Client: My target is the DNA mimic protein DMP19 C-terminal domain-containing protein from Sphingomonas: MIGSIQVAKADMVAQEPWQLCLQVGYAIERLKERGCEAELSLDALHFANLWEYLGEITNGGHAQYHENEEDCTRHLEGMSELLLRIGLPGHADLLNKFGRVVVENEDHILDLWASGDHMAAKELFYNLDDHFAELERREGKLQDHLRNWLAQQPWIVTEEDQR

The starting binder is this nanobody: QVQLQESGGGLVQAGGSLRLSCAASGNITSIKLAGWYRQAPGKEREFVASIRRRGSANYADSVKGRFTISRDNAKNTVYLQMNSLKPEDTAVYYCAVTVSPYAGSGDEMQYWGQGTQVTVSS

This is the structural model for those sequences.
Amino acid sequence: MIGSIQVAKADMVAQEPWQLCLQVGYAIERLKERGCEAELSLDALHFANLWEYLGEITNGGHAQYHENEEDCTRHLEGMSELLLRIGLPGHADLLNKFGRVVVENEDHILDLWASGDHMAAKELFYNLDDHFAELERREGKLQDHLRNWLAQQPWIVTEEDQR
Amino acid sequence: QVQLQESGGGLVQAGGSLRLSCAASGNITSIKLAGWYRQAPGKEREFVASIRRRGSANYADSVKGRFTISRDNAKNTVYLQMNSLKPEDTAVYYCAVTVSPYAGSGDEMQYWGQGTQVTVSS
């Protein structure tokens, strides 16, 4: 099927929920590098962006996502739309709050970086990190929700299914 | 895989300057975090400086105000400008990078260069 992402059976049944998401994310990135992005559904592209966001925030918070992703605000609408379709409106709302923090503070953050006060810049995002932790405590881990949704997508094909 | 090639090391008098470069090549899409570490004889490797993709930089206290890290994302190259060098800065300097937020556990660097010697004479 055009636009299908092939995954190993072991990744589909892996005990660790992040394993399937990680492999699908890598596969999507490899297709984009080869110029095959037009073969991907919008859901696959938005998932890849959301998976990158989740990796950044779990490693270093929303500040790290902003520090590493040049197009972070451009991705928010598509990621939010996907989160709403998955049934995670709290996370969609959190992304909208992140977008407002970035838009309202970009010049200030750049000034803080230039002066070497990167901790003050990170502090602007701490409330969002607390909000994310509360959502996960209440609703379960975002990675688990994404893994379960991903496993149901028609564009995910296990390699043994093609043999 | 990613290969890192350091250059710019050498011998310099105290108070002098050196500029280190680290060119990354191989099968990568982008560098998320790049950094410099150093190891003097008989000591543990220590953090010197790091820089994120959008330019947010962090420095060890011992080098703040003297060293500047920078990067050219189009060339996948990282620089360390070292000014006001002291004999205590003598070490092998290692470039290190991460291309994924999930690479390794926590904030560990994913790829390391072979190192370049910096020697500061008194």
């Amino acid at each position: 099927m055009i636009g299908s992402i092939q995954v190993a059976k072991a990744d589909m049944v892996a005990q660790e929920p992040w394993q399937l998401c990680l492999q699908v994310g890598y596969a999507i990135e490899r297709l984009k590098e080869r110029g095959c992005e037009a073969e991907l559904s919008l859901d696959a592209l938005h998932f890849a962006n959301l998976w990158e966001y989740l990796g950044e925030i779990t490693n270093g918070g929303h500040a790290q996502y902003h520090e590493n992703e040049e197009d972070c605000t451009r991705h928010l609408e598509g990621m939010s739309e996907l989160l709403l379709r998955i049934g995670l409106p709290g996370h969609a709302d959190l992304l909208n709050k992140f977008g407002r923090v970035v838009v309202e503070n970009e010049d200030h953050i750049l000034d803080l970086w230039a002066s070497g006060d990167h901790m003050a810049a990170k502090e602007l995002f701490y409330n969002l990190d607390d909000h994310f932790a509360e959502l996960e405590r209440r609703e379960g881990k975002l990675q688990d929700h994404l893994r379960n949704w991903l496993a149901q997508q028609p564009w995910i094909v296990t390699e043994e299914d093609q043999r | 895989q990613v290969q890192l090639q350091e250059s710019g090391g050498g011998l310099v008098q105290a108070g002098g300057s050196l500029r280190l470069s680290c060119a990354a090549s191989g099968n990568i899409t982008s560098i998320k975090l790049a950094g410099w570490y150093r190891q003097a004889p008989g000591k543990e490797r220590e953090f010197v400086a790091s820089i994120r993709r959008r330019g947010s930089a962090n420095y060890a206290d011992s080098v703040k105000g003297r060293f500047t890290i920078s990067r050219d994302n189009a060339k996948n190259t990282v620089y360390l400008q070292m000014n006001s060098l002291k004999p205590e800065d003598t070490a092998v300097y290692y470039c290190a990078v991460t291309v994924s937020p999930y690479a390794g556990s926590g904030d560990e660097m994913q790829y390391w260069g072979q190192g370049t010697q910096v020697t500061v004479s008194s």

Where do they meet?

Consultant: At a mostly helical, glutamate-rich site. In the binder's CDR1, Lys32 forms salt bridges with target Glu52 and Glu56. In CDR2, Arg52, Arg53 and Arg54 pair with target Glu67, Glu70 and Glu106, respectively. CDR3 lies against target Trp51, Gly55 and Glu56. Numbering is sequential along each chain and follows no antibody scheme. Every structure and binding effect here is computed, not measured.

Client: What does histidine in place of binder Arg53 do?

Consultant: Predicted affinity decreases sharply. Arginine rests on target Asn68 and pairs with Glu70, while the histidine candidate has no reliable pose. The cause is unclear, and the starting design remains the baseline.

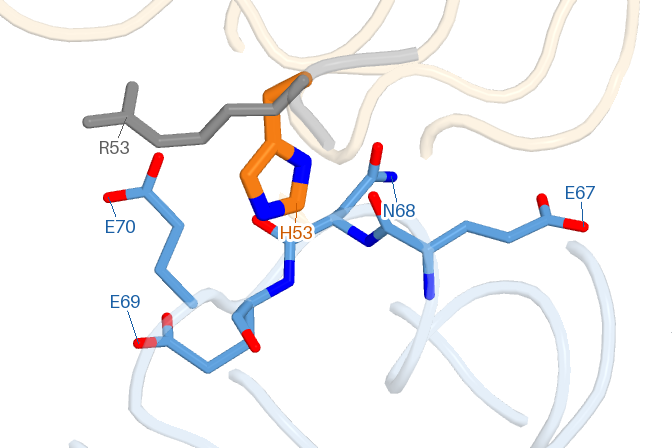
Histidine (orange) in place of binder Arg53 (gray), overlaid on the earlier pose near target Asn68 and Glu70 (blue). Only one of the repeated predictions is pictured each time, with dashes for its possible hydrogen bonds; the discussion ignores those that don't recur across predictions.

Client: And histidine in place of Tyr102, in CDR3?

Consultant: Predicted binding is improved. Tyrosine touches target Trp51 and hydrogen-bonds to the Gly55 backbone. Histidine instead bonds to Trp51's side chain and backbone and reaches Leu22. The smaller polar ring seems to fit better, although binder Lys32 loses its salt bridge to target Glu56. This becomes the baseline.

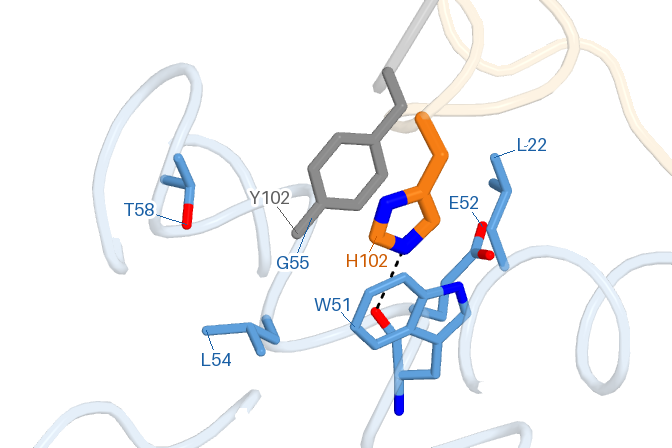
Histidine in place of binder Tyr102, beside target Leu22, Trp51 and Gly55.

Client: What about valine in place of Arg53 and glutamate in place of Asn58, both in CDR2?

Consultant: Predicted affinity increases, and both mutations carry forward. Valine gives up the salt bridge but stays against target Asn68 and Glu70, while its backbone hydrogen-bonds to Asn68 and the Glu67 backbone. Positive charge therefore looks dispensable here. The glutamate grazes target Lys122, where asparagine has no steady partner in the baseline. Neither mutation can be credited alone.

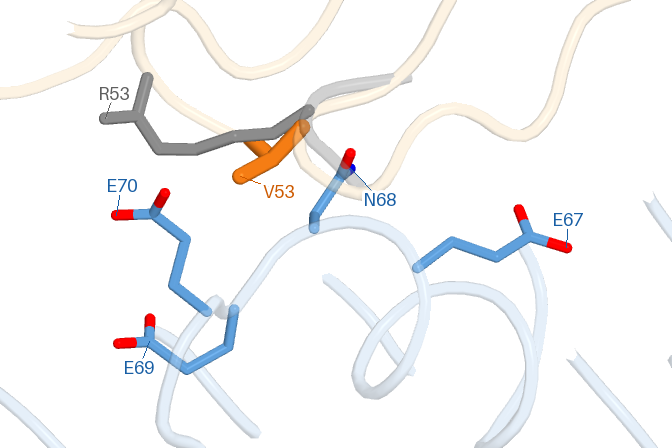
Valine in place of binder Arg53, near target Glu67, Asn68 and Glu70.

Client: Suppose the binder has valine in place of Arg54 and methionine in place of Gly106?

Consultant: Predicted binding is greatly reduced. Valine keeps a backbone bond to target Glu67 but loses arginine's hydrogen bonds to His66 and salt bridge to Glu106. Methionine adds CDR3 contact with target Thr58 and Asn59. Losing the polar network is a plausible cause, though the mutations aren't separated.

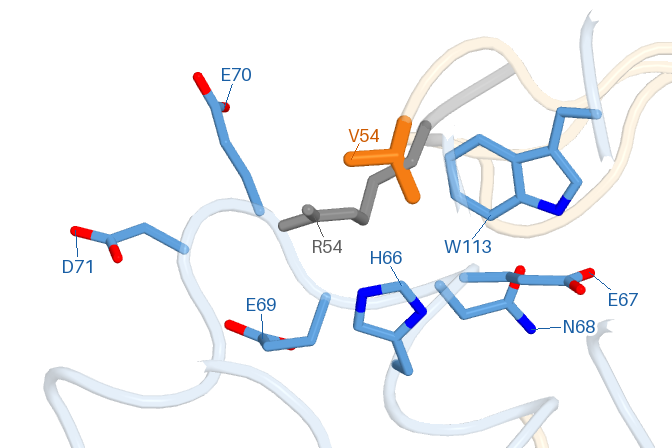
Valine in place of binder Arg54, near target His66, Glu67 and Trp113.

Client: Within CDR3, how about glycine in place of Pro101 and tyrosine in place of Gly106?

Consultant: There is a large decrease in predicted affinity. Proline lies against target Glu52, Gly55 and Glu56, with its backbone bonded to Asn59, which binder Gly106 only brushes. The candidate cannot be placed confidently, so extra flexibility or crowding by tyrosine remains a guess.

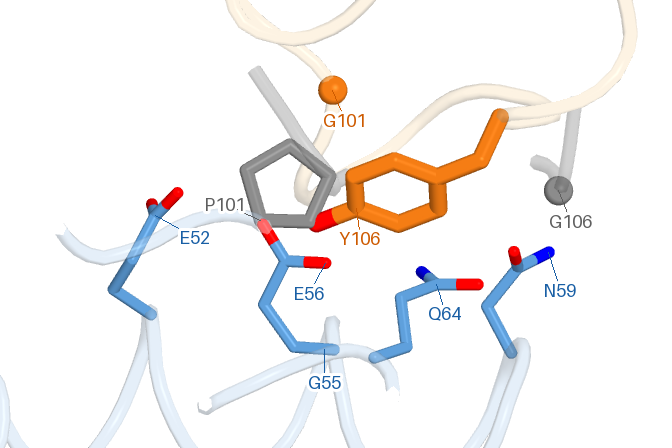
Glycine in place of binder Pro101 and tyrosine in place of Gly106, near target Gly55, Glu56 and Asn59.

Client: And arginine in place of Ser56 with glycine in place of Glu58, in CDR2?

Consultant: That pair strongly reduces predicted binding and leaves the pose uncertain. Serine fits against target Glu67 and Trp113 and hydrogen-bonds to His118, whereas binder Glu58 makes only marginal contact. Arginine may be too bulky for serine's space, even beside an acidic residue.

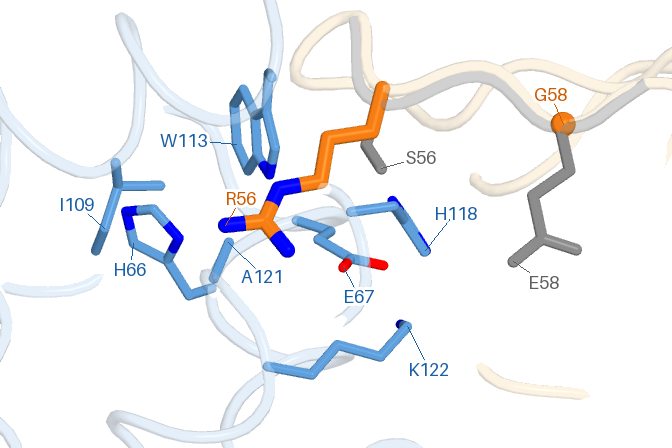
Arginine in place of binder Ser56 and glycine in place of Glu58, overlaid on the earlier pose near target Trp113, His118 and Lys122.

Client: What follows from alanine in place of binder Lys32 and glutamate in place of Arg52?

Consultant: Predicted affinity decreases steeply. In the baseline, lysine pairs with target Glu52 and Glu69, and arginine pairs with Glu67 and bonds to Gln64. No dependable pose emerges, but removing one positive charge and reversing another probably suits this acidic surface poorly.

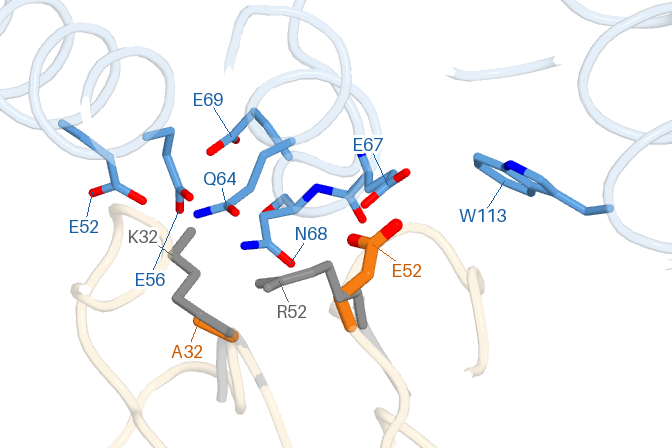
Glutamate in place of binder Arg52 and alanine in place of Lys32, overlaid on the earlier pose near target Glu52, Glu67 and Glu69.

Client: How about threonine in place of Ser105 and arginine in place of Gly106, in CDR3?

Consultant: Predicted binding is essentially unchanged, so the baseline stays. Neither serine nor threonine has a steady partner, and arginine, like glycine, only skims target Asn59. The added charge appears to find nothing to pair with.

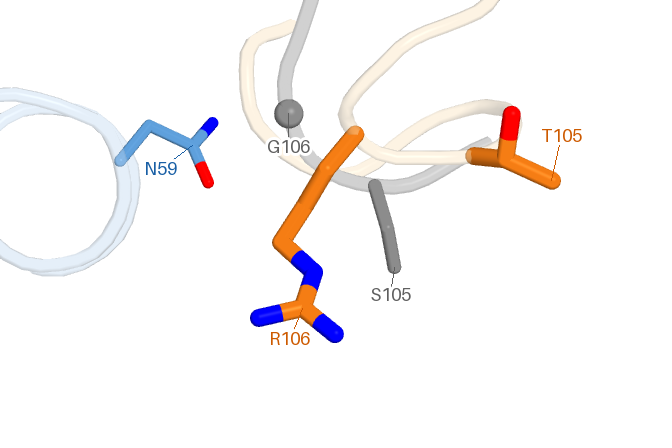
Arginine in place of binder Gly106 and threonine in place of Ser105, with target Asn59.

Client: What if the binder takes arginine in place of Val53 and phenylalanine in place of His102?

Consultant: Predicted binding is much reduced, with no trustworthy pose. Phenylalanine's ring cannot reproduce histidine's hydrogen bonds to target Trp51, and arginine might disturb the backbone bonds that valine makes with Glu67 and Asn68. Either could contribute.

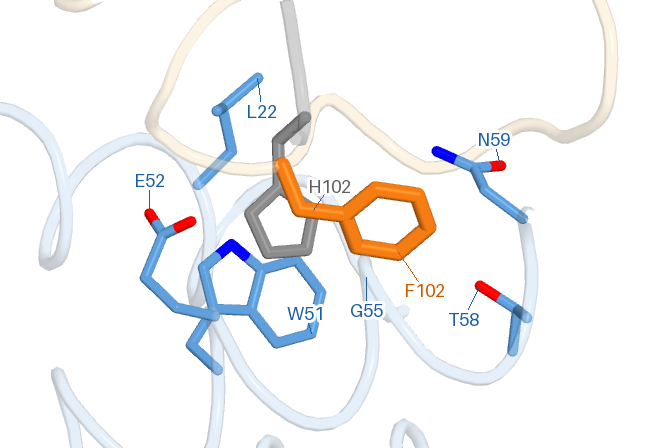
Phenylalanine in place of binder His102, near target Leu22 and Trp51.

Client: And tyrosine in place of Val53 with aspartate in place of Ser56, in CDR2?

Consultant: Predicted affinity decreases greatly. Tyrosine hydrogen-bonds to target Glu70 but lacks valine's backbone bonds. Aspartate bonds to target Trp113 and His118, yet puts negative charge beside Glu67. Binder Thr29 also loses contact with target Glu29, and binder Arg52 its bond to Gln64. Repulsion and these losses may outweigh the new bonds.

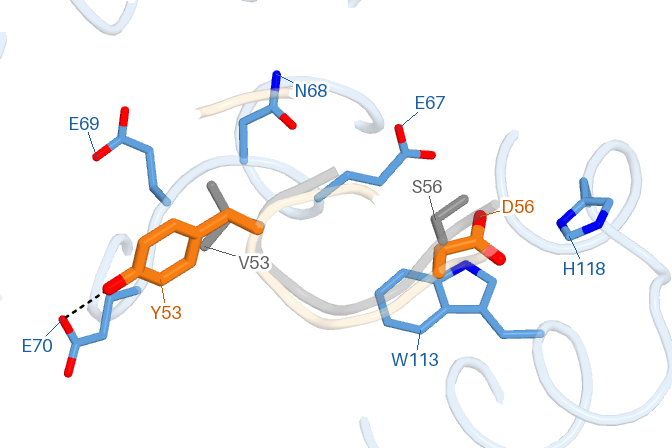
Tyrosine in place of binder Val53 and aspartate in place of Ser56, near target Glu67, Glu70, Trp113 and His118.

Client: How does serine in place of binder Thr29 fare with glycine in place of Arg52?

Consultant: Predicted binding is severely reduced, and the pose is unresolved. Threonine touches target Glu29 and Glu33, while arginine engages Gln64, Glu67 and Asn68. Glycine has no side chain to supply that salt bridge and hydrogen bond, which may explain the loss.

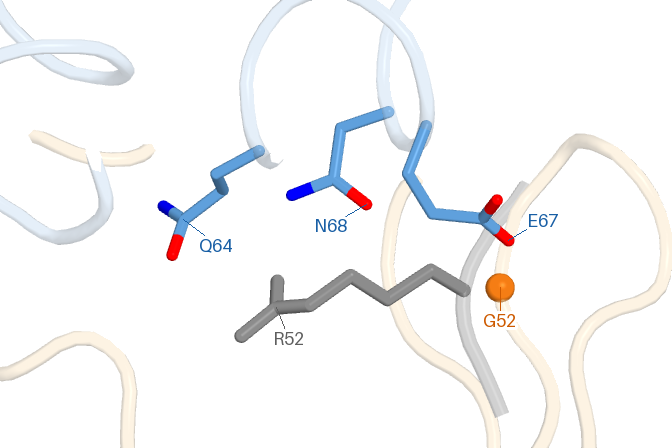
Glycine in place of binder Arg52, near target Gln64, Glu67 and Asn68.

Client: What about glycine in place of binder Asn27 and lysine in place of Arg54?

Consultant: Predicted affinity is about the same, and neither is kept. Binder position 27 is at the fringe of target Glu33 either way. Lysine preserves the salt bridge to target Glu106 and the bond to His66's side chain, though not to its backbone. Set beside the valine candidate, this suggests that length and positive charge matter here.

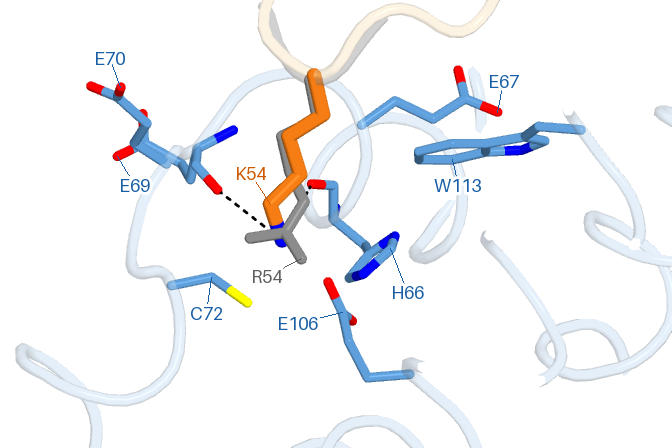
Lysine in place of binder Arg54, near target His66, Glu106 and Trp113.

Client: And histidine in place of binder Arg52 with serine in place of Pro101?

Consultant: The result is a steep decrease in predicted affinity, without a credible pose. Histidine, shorter and mostly neutral, probably cannot replace arginine's salt bridge to target Glu67. Serine may loosen the loop where proline meets target Gly55 and Glu56. Their separate effects are unknown.

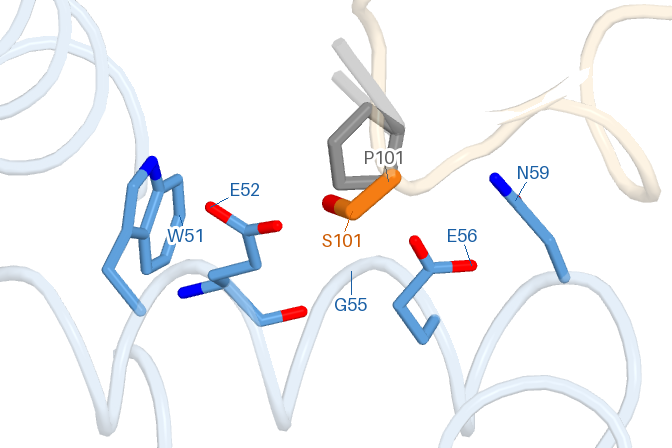
Serine in place of binder Pro101, overlaid on the earlier pose near target Gly55, Glu56 and Asn59.

Client: What happens with proline in place of Ala103 and asparagine in place of Asp107, in CDR3?

Consultant: Together they improve predicted binding and become the baseline. Alanine has no lasting contact, whereas proline nestles against target Trp51 and Leu54. Aspartate hardly reaches target Gln64, while asparagine bonds to it and to the Asn59 backbone. A backbone bond to Asn59 also shifts from binder Pro101 to His102. Nonpolar contact and the removal of a negative charge may both help.

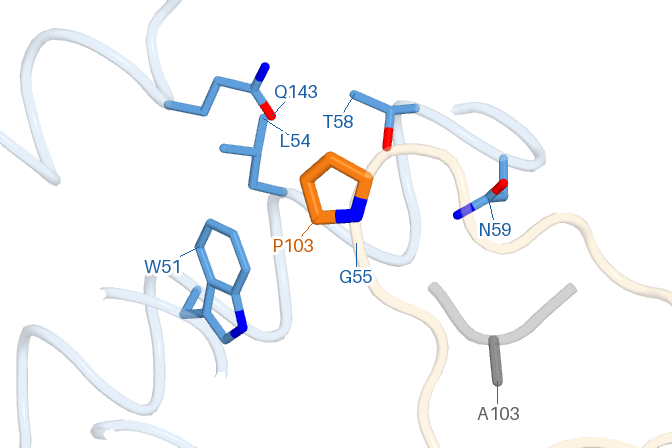
Proline in place of binder Ala103, with the old binder overlaid on the new pose near target Trp51 and Leu54.

Client: Suppose there is arginine in place of binder Val53 and aspartate in place of Asn107?

Consultant: Predicted affinity decreases. Arginine regains the salt bridge to target Glu70 but loses the backbone bond to Glu67. Aspartate loses asparagine's hydrogen bonds, and binder Lys32, Pro101 and Gly106 also shed contacts. The salt bridge apparently cannot compensate.

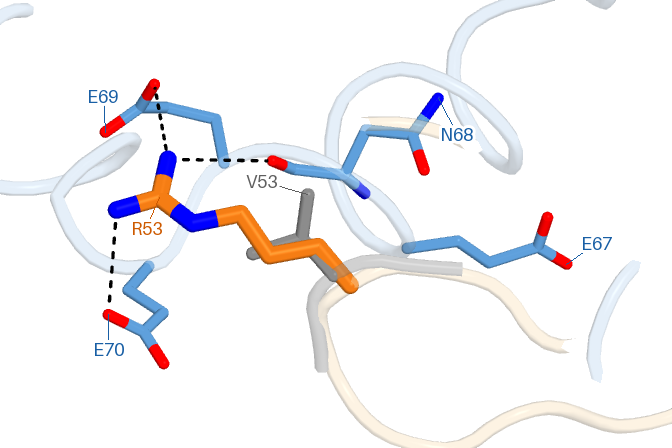
Arginine in place of binder Val53, near target Glu67 and Glu70.

Client: How about arginine in place of binder Ser56 with histidine in place of Asn107?

Consultant: Predicted binding is reduced by a wide margin, with no convincing placement. Arginine may again crowd serine's niche by target Trp113 and His118, though histidine could also fit poorly where asparagine meets Asn59 and Gln64.

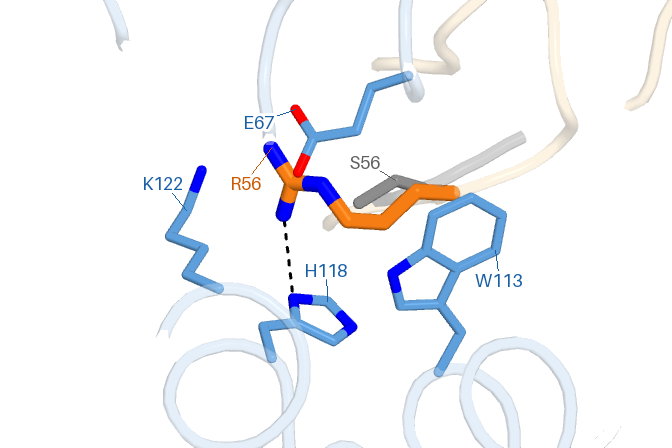
Arginine in place of binder Ser56, near target Glu67, Trp113 and His118.

Client: And alanine in place of binder Ser56 with glutamine in place of Asn107?

Consultant: This leaves predicted binding roughly unchanged, and the baseline stands. Alanine stays against target Glu67 and Trp113 without the His118 bond. Glutamine loses asparagine's bonds, while binder Pro103 gains contact with target Trp18 and Gln143. Those bonds may be dispensable, or offset by the new contacts.

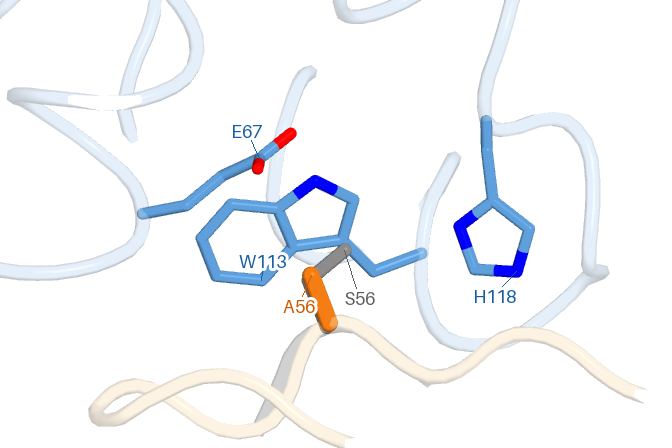
Alanine in place of binder Ser56, near target Glu67, Trp113 and His118.

Client: What does serine in place of Thr29, in CDR1, do alone?

Consultant: Predicted affinity holds about level, so threonine stays. Contact with target Glu29 gives way to a hydrogen bond with Glu33. This points to glycine in place of binder Arg52 as the main problem in the earlier pairing.

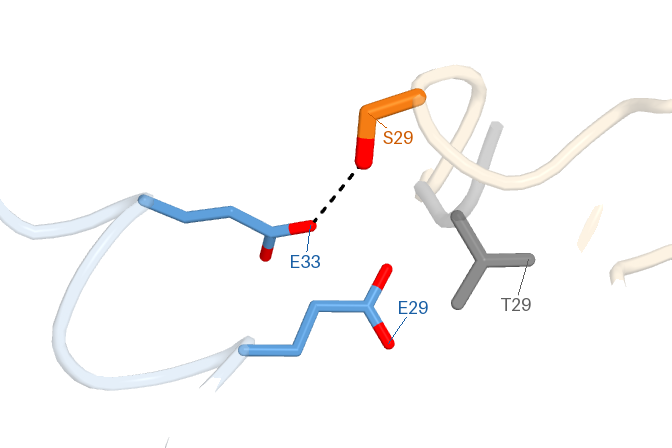
Serine in place of binder Thr29, near target Glu29 and Glu33.

Client: Which design comes out best overall?

Consultant: The binder with valine in place of Arg53, glutamate in place of Asn58, histidine in place of Tyr102, proline in place of Ala103 and asparagine in place of Asp107. Its predicted binding is greatly improved over the start, and its interface is modelled with confidence. Its sequence is: QVQLQESGGGLVQAGGSLRLSCAASGNITSIKLAGWYRQAPGKEREFVASIRVRGSAEYADSVKGRFTISRDNAKNTVYLQMNSLKPEDTAVYYCAVTVSPHPGSGNEMQYWGQGTQVTVSS

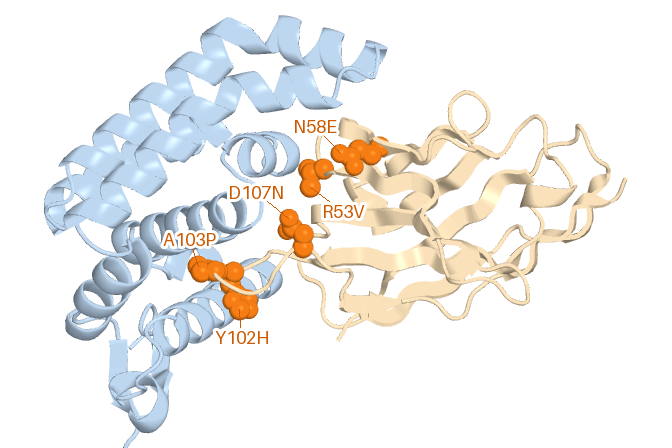
The final complex, with the target pale blue, the binder pale orange and side chains that differ from the start as orange spheres.

Client: So what does this target want from a binder?

Consultant: The predictions favor positive charges that have specific partners: binder Lys32 by target Glu52, Arg52 by target Glu67, and arginine or lysine at 54 by target Glu106. Nearby, they favor valine at binder position 53, with its backbone bonded to target Glu67 and Asn68, and a small, neutral serine or alanine at 56 against target Trp113.

In CDR3, they favor Pro101, His102 and Pro103 along the target helix bearing Trp51, and a neutral amide at 107 near target Asn59. Binder positions 27, 29 and 105 appear to tolerate the modest changes tried.

They argue against removing the charge at binder positions 32, 52 or 54, and against histidine or tyrosine at 53, bulk or negative charge at 56, and glycine or serine at 101. Extra arginines bring no predicted gain, acidic as the site is. Most of these preferences come from paired mutations, so each position's share remains an inference.